Biochemist: The target is a response regulator from Pseudomonadaceae: MNNQLQILLVEDEPLVRELIKDVLSDLGNAVIECDRADAGLACLESNADNIALLVTDILTPGSLNGHQLALIASLRWPRLKVLITSGYADASTHQLPPNSTFIAKPWSYQQLEYAVRELMQ

The starting design is a nanobody: EVQLLESGGGEVQPGGSLRLSCAASGFTVSDYQMSWYRQAPGKQREWVSVITGDGFIAYAESVKGRFTISRDNAKNTLYLQMSSLRAEDTAVYYCAKNLGDPGSESYYWGQGTLVTVKP

The two are predicted to dock like this:
Amino acid sequence: MNNQLQILLVEDEPLVRELIKDVLSDLGNAVIECDRADAGLACLESNADNIALLVTDILTPGSLNGHQLALIASLRWPRLKVLITSGYADASTHQLPPNSTFIAKPWSYQQLEYAVRELMQ
Amino acid sequence: EVQLLESGGGEVQPGGSLRLSCAASGFTVSDYQMSWYRQAPGKQREWVSVITGDGFIAYAESVKGRFTISRDNAKNTLYLQMSSLRAEDTAVYYCAKNLGDPGSESYYWGQGTLVTVKP
Repeated sequence: MNNQLQILLVEDEPLVRELIKDVLSDLGNAVIECDRADAGLACLESNADNIALLVTDILTPGSLNGHQLALIASLRWPRLKVLITSGYADASTHQLPPNSTFIAKPWSYQQLEYAVRELMQ
Repeated sequence: EVQLLESGGGEVQPGGSLRLSCAASGFTVSDYQMSWYRQAPGKQREWVSVITGDGFIAYAESVKGRFTISRDNAKNTLYLQMSSLRAEDTAVYYCAKNLGDPGSESYYWGQGTLVTVKP
């Protein structure tokens, strides 16, 4: 049995990040948190083999935003699953990266839980 | 009907340059995520570069600094400027349009253009 894989969470809003982390942890996952997409990319570059899922918001501050992170991640690490969350459900995200899915804010615990379970399986 | 027609491939010496073109029809190139991929004989297809509708650009590490993706919206054409070419760059190069569907890994592909870098 391999070591349990981790989830990388990129979310700049502290309260939202805590809520997502709680859901992911309740599902039994180890979570690496970043508040900026730049830090998330650095984490993937050093640790991608141990990360099964990237959860990122689209709009994050910095030179790299969450959508760009999701795109780079899906192209550089094709086995990595990507969950994108945002209040911009349609026009800004209809061109999702490969191996990614989208969940619109506001989401319930059950909606987020379901999306994560589907991607991890 | 979406069509992608690659051209500009050929033989080149190491260190040389080529410019690949991908003429698109049936959609507006600047509205979509567009990519270049390549496939060497007997190997899996690999990603080379991407440009998004809003102009974000990224490259595979193996080509960063040597290849430049661009587009000409008036001609509805995607380009790949390749320089400092190496033997390992020998491959069939494909232009790809992302379908954009949630959970889809599908792309529209062109027929490809062969780039050969002589030993």

How does it sit?

Structural biologist: Every structure and outcome here is computed, not measured. Numbering runs sequentially along each chain, without an antibody scheme.

The binder covers a largely helical patch. Its framework W47 rests on target L75 and R76. In CDR2, its V50 meets target L71 and L75, and its F56 lies against target L64, Q68, L71 and I72. Binder D31, Y32 and Q33, in CDR1, engage Q95 of a target loop, while Y107 of CDR3 rests on that loop's P98.

Biochemist: What does changing the binder by D31→E + Y32→V + N98→D do?

Structural biologist: It roughly ties in silico, so the start remains the working design. Binder D31 loses its backbone hydrogen bond to target Q95, and the Y32 packing goes too. Binder residue 98, which only grazed target L96, now leans on Q95, perhaps compensating.

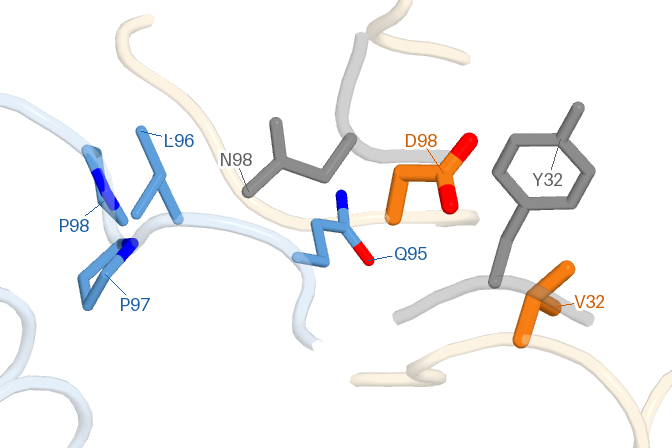
N98→D and Y32→V near target Q95 to P98, with old side chains gray, new ones orange and target residues blue. These views use one predicted model apiece and draw its polar contacts as dashes; the discussion ignores those that don't recur across predictions.

Biochemist: And Y32→V + F56→S?

Structural biologist: That underperforms badly in silico, and no reliable pose emerges. Valine at binder position 32 was tolerated in the previous combination, so suspicion falls on serine, which is too small and polar to replace the F56 ring.

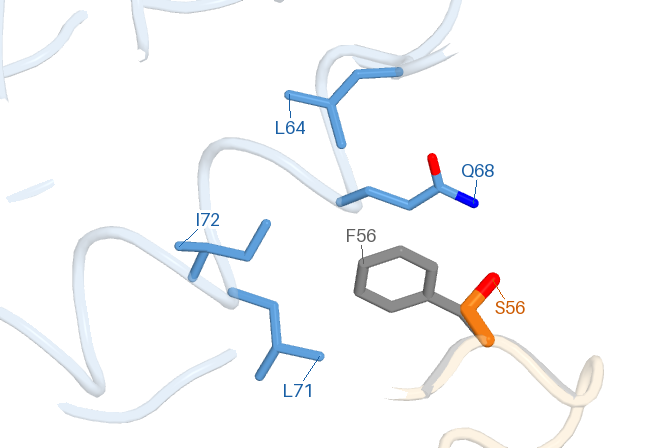
F56→S laid onto the earlier pose, beside target L64, Q68, L71 and I72.

Biochemist: What about D31→T + Y32→L + F56→Y?

Structural biologist: It also underperforms by a wide margin, with its placement uncertain. Tyrosine keeps the ring, but its hydroxyl may be awkward beside the target's leucines. The CDR1 changes could also contribute.

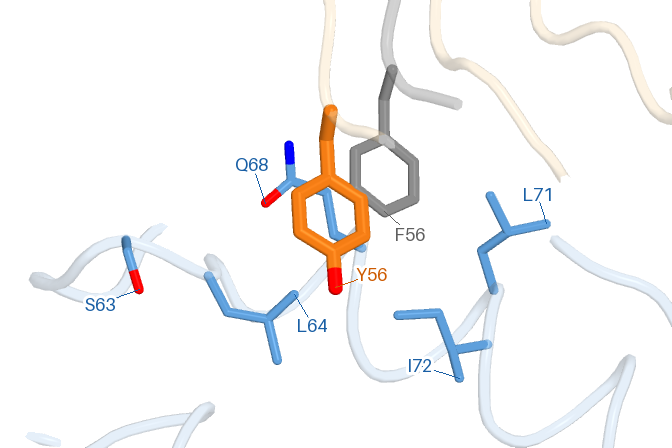
F56→Y with target S63, L64, Q68, L71 and I72.

Biochemist: How does Q33→I fare alone?

Structural biologist: The working design far outperforms it. Binder Q33 touches target L71 and makes a backbone hydrogen bond to target Q95. Isoleucine could in principle do both, and without a dependable pose the contacts don't explain the drop.

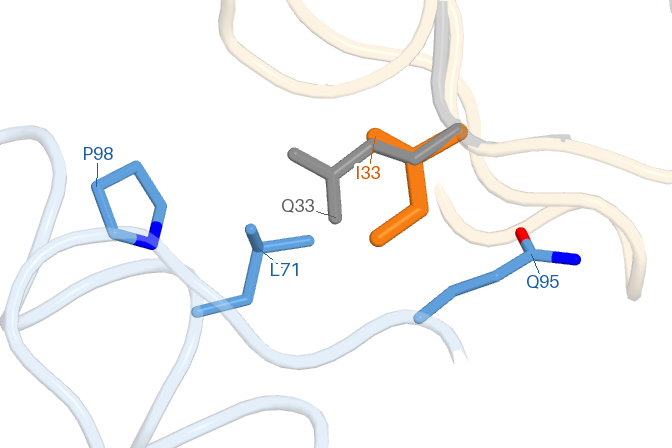
Q33→I overlaid on the earlier pose, near target L71, Q95 and P98.

Biochemist: And F56→N + N98→L + Y107→F?

Structural biologist: This design underperforms heavily and cannot be placed with confidence. A polar amide probably suits the target's hydrophobic patch poorly, though the changes beside target L96 and P98 cannot be cleared of blame.

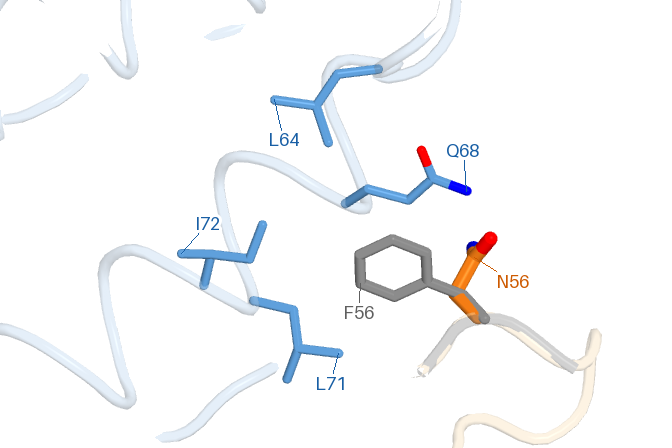
F56→N on the earlier pose, facing target L64, Q68, L71 and I72.

Biochemist: What does G100→A do?

Structural biologist: It comes out about level in silico and is not kept. Either residue only brushes target Q95 and L96, so the added methyl seems to matter little.

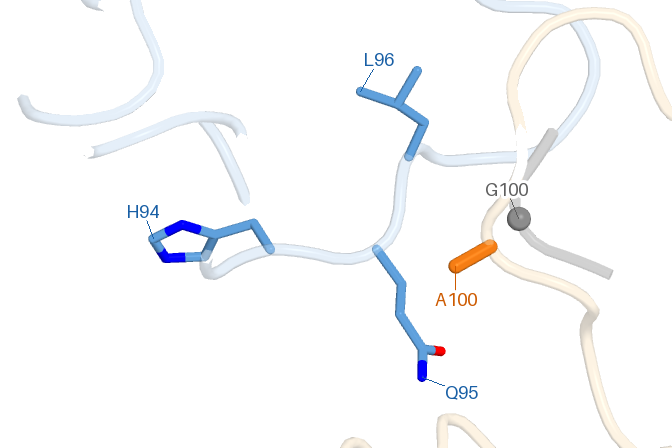
G100→A beside target H94, Q95 and L96.

Biochemist: How about F56→W + E105→D?

Structural biologist: The pair underperforms, leaving no trustworthy pose. Binder E105 scarcely reaches target N99, so the likelier cause is tryptophan being too bulky for the place F56 occupies.

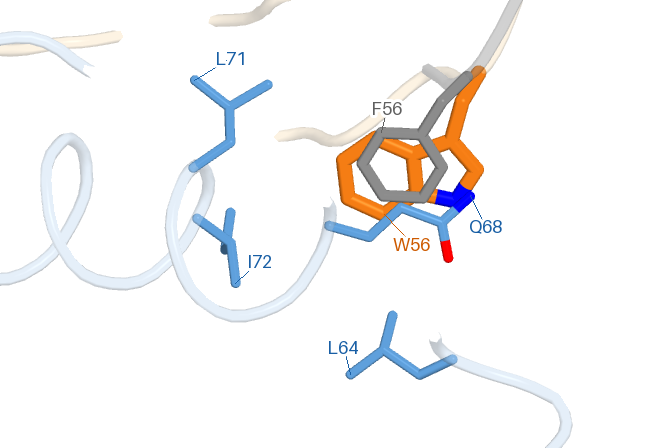
F56→W with target L64, Q68, L71 and I72.

Biochemist: And D31→T by itself?

Structural biologist: It about matches the working design, which stays. The backbone hydrogen bond to target Q95 fades to a light touch. Elsewhere, binder E61 gains a salt bridge to target R76, but binder K64 brings a like charge near that arginine, possibly offsetting it.

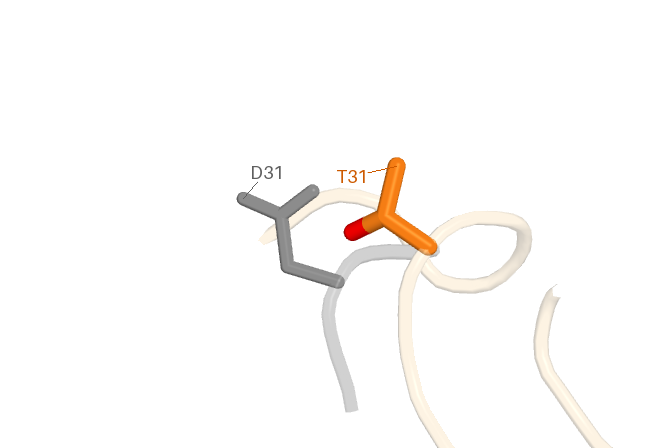
D31→T, with no target residue near enough to draw.

Biochemist: What happens with F56→L?

Structural biologist: In silico it underperforms severely, and the pose becomes unreliable. This change isolates binder position 56. Leucine is hydrophobic too, so the patch around target L71 and I72 apparently needs phenylalanine's broad, flat shape as well.

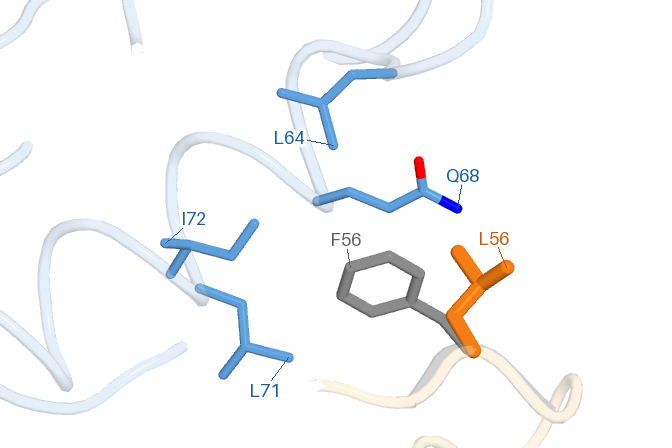
F56→L superposed on the earlier pose, with target L64, Q68, L71 and I72.

Biochemist: And G103→L + E105→V?

Structural biologist: That underperforms, with no convincing placement. Binder G103 and E105 only skim target S100 and N99, respectively, so lost contacts explain little. Replacing glycine may restrict how CDR3 bends.

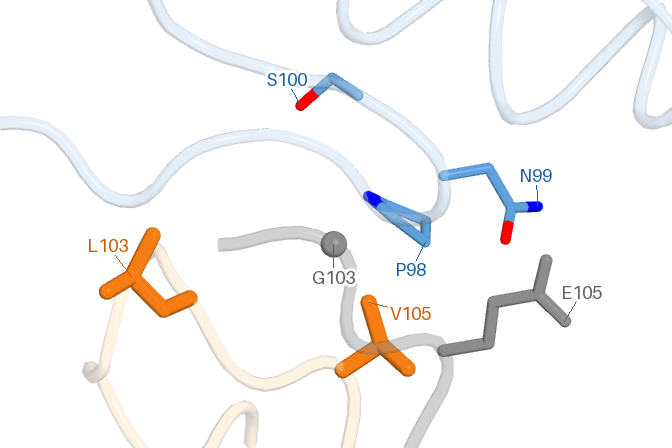
G103→L and E105→V near target P98, N99 and S100.

Biochemist: What about Q33→I + N98→T + D101→G?

Structural biologist: It outperforms the start in silico and becomes the working design. Binder I33 keeps the contact with target L71 and the backbone bond to target Q95. Binder residue 98 trades a faint touch on target L96 for packing against target P98. Binder G101 lightly meets target L96, P97, N99 and S100, where aspartate had no stable contact.

Q33→I did poorly alone, so context matters. Glycine may let CDR3 approach the target loop, but no design isolates that change.

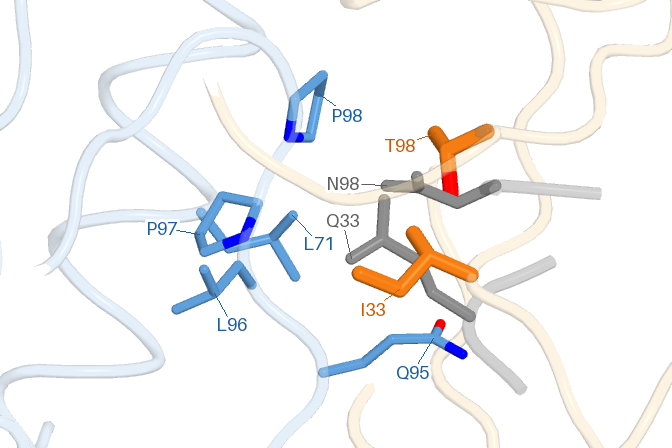
Q33→I and N98→T with target L71 and Q95 to P98.

Biochemist: What does S35→A do on that background?

Structural biologist: It outperforms the working design and is carried forward. Serine grazed target L75, while alanine makes no lasting contact. The new hydrogen bonds arise elsewhere: binder Y37 to the backbone of target L75, binder S106 to the backbone of target N99, and binder G101 to target S100, backbone to backbone. The effect looks indirect, perhaps a small reseating of the binder.

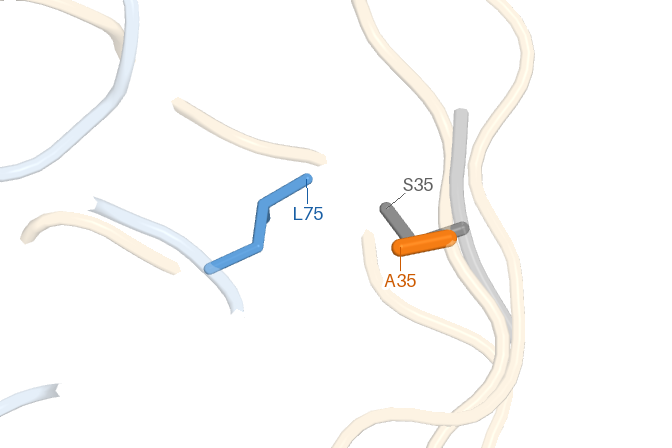
S35→A beside target L75.

Biochemist: And G101→W + P102→L + S106→N?

Structural biologist: This one underperforms in silico, and the pose shifts. Binder G101 had backbone bonds with target P97, N99 and S100, whereas tryptophan lies on target S92. Binder residue 102 only grazes the target either way. Binder S106 loses its packing on target P98 and its bonds to target N99.

Binder I33 regains a backbone bond to target Q95, but binder Y37 and Y107 let go of target L75. The larger side chains probably keep the two loops from pairing.

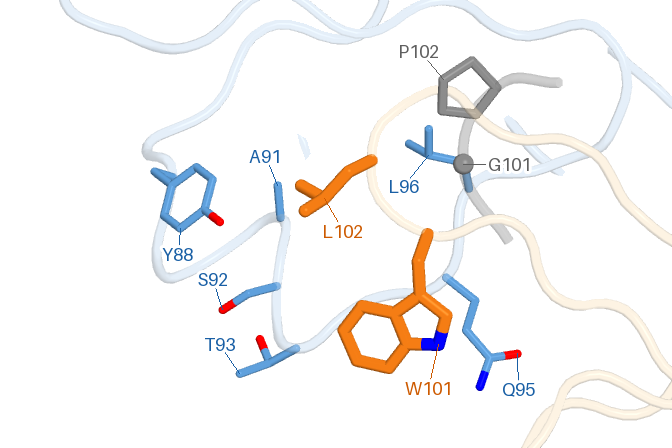
G101→W and P102→L, with the old binder laid onto the new pose, near target S92, Q95 and L96.

Biochemist: How about G101→P + S106→L?

Structural biologist: It underperforms drastically. Neither new residue holds the target, so their predecessors' bonds to target P97, N99 and S100 vanish. Binder V50 also leaves target L71, although binder F56 picks up target L64 and I72. Proline lacks a backbone NH and leucine lacks a hydroxyl, so either could undermine the loop pairing.

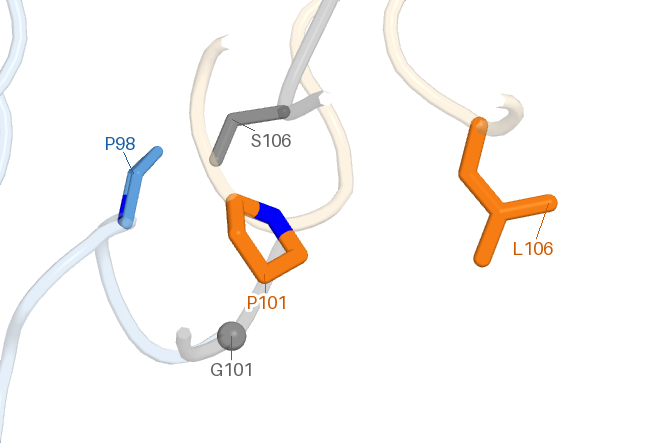
G101→P and S106→L near target P98, with the old binder overlaid on the new pose.

Biochemist: And T98→N + Y107→W?

Structural biologist: Together they outperform the working design in silico, and both are kept. Threonine rested on target P98, while the restored asparagine packs against target Q95 and hydrogen-bonds to it and to the backbone of target L96. Binder W107 stays on target P98 but drops tyrosine's contact with target L75.

Binder I33 gains the backbone bond to target Q95, and binder F56 gains target I72. Binder Y37 loses its bond to target L75, and binder A58 comes off I72. The polar network plausibly helps, but the credit cannot be divided.

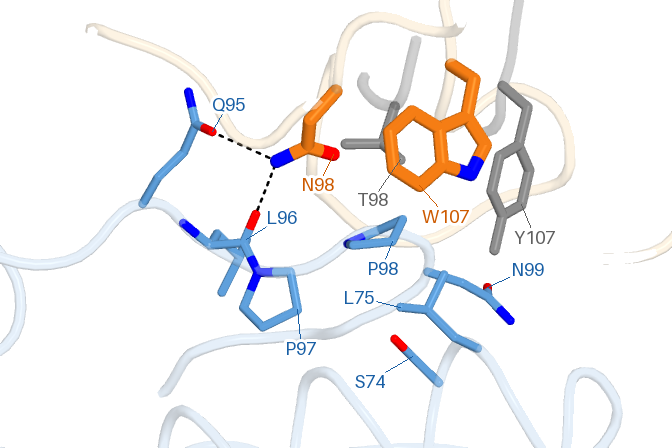
T98→N and Y107→W with target L75, Q95, L96 and P98.

Biochemist: What does N98→S do?

Structural biologist: It underperforms in silico, so asparagine stays. Serine merely brushes target P98. The bonds to target Q95 and L96 disappear, as does binder I33's backbone bond to Q95. Serine is probably too short to make asparagine's links.

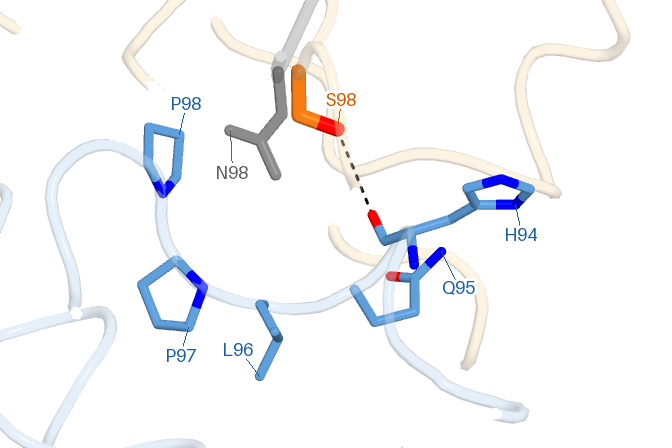
N98→S beside target H94 to P98.

Biochemist: Which design is best overall?

Structural biologist: The one carrying Q33→I + S35→A + D101→G + Y107→W. It far outperforms the start in silico and has a confidently predicted interface: EVQLLESGGGEVQPGGSLRLSCAASGFTVSDYIMAWYRQAPGKQREWVSVITGDGFIAYAESVKGRFTISRDNAKNTLYLQMSSLRAEDTAVYYCAKNLGGPGSESWYWGQGTLVTVKP

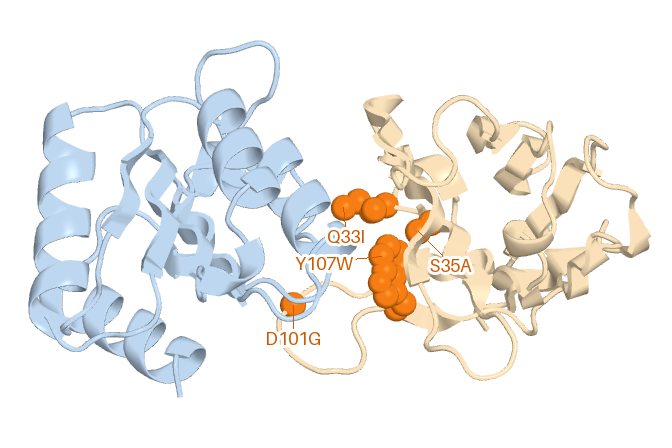
The final complex, with the target pale blue, the binder pale orange and side chains that differ from the start as orange spheres.

Biochemist: So what does this target want from a binder?

Structural biologist: The predictions favor covering two surfaces. The helical patch takes hydrophobic side chains: binder I33, W47, V50 and especially F56. Every design replacing that phenylalanine underperforms, and I33 succeeds only alongside other changes. Alanine is preferred to serine at binder position 35.

The target loop from Q95 to S100 takes hydrogen bonds flanked by aromatic rings. Binder N98 supplies an amide, G101 an unobstructed backbone and S106 a small hydroxyl, while binder Y32 and W107 lie on target Q95 and P98, respectively. Within the binder, the predictions argue against shortening N98 to serine, making positions 103 and 105 hydrophobic together, or putting bulky or rigid residues at 101 and 106.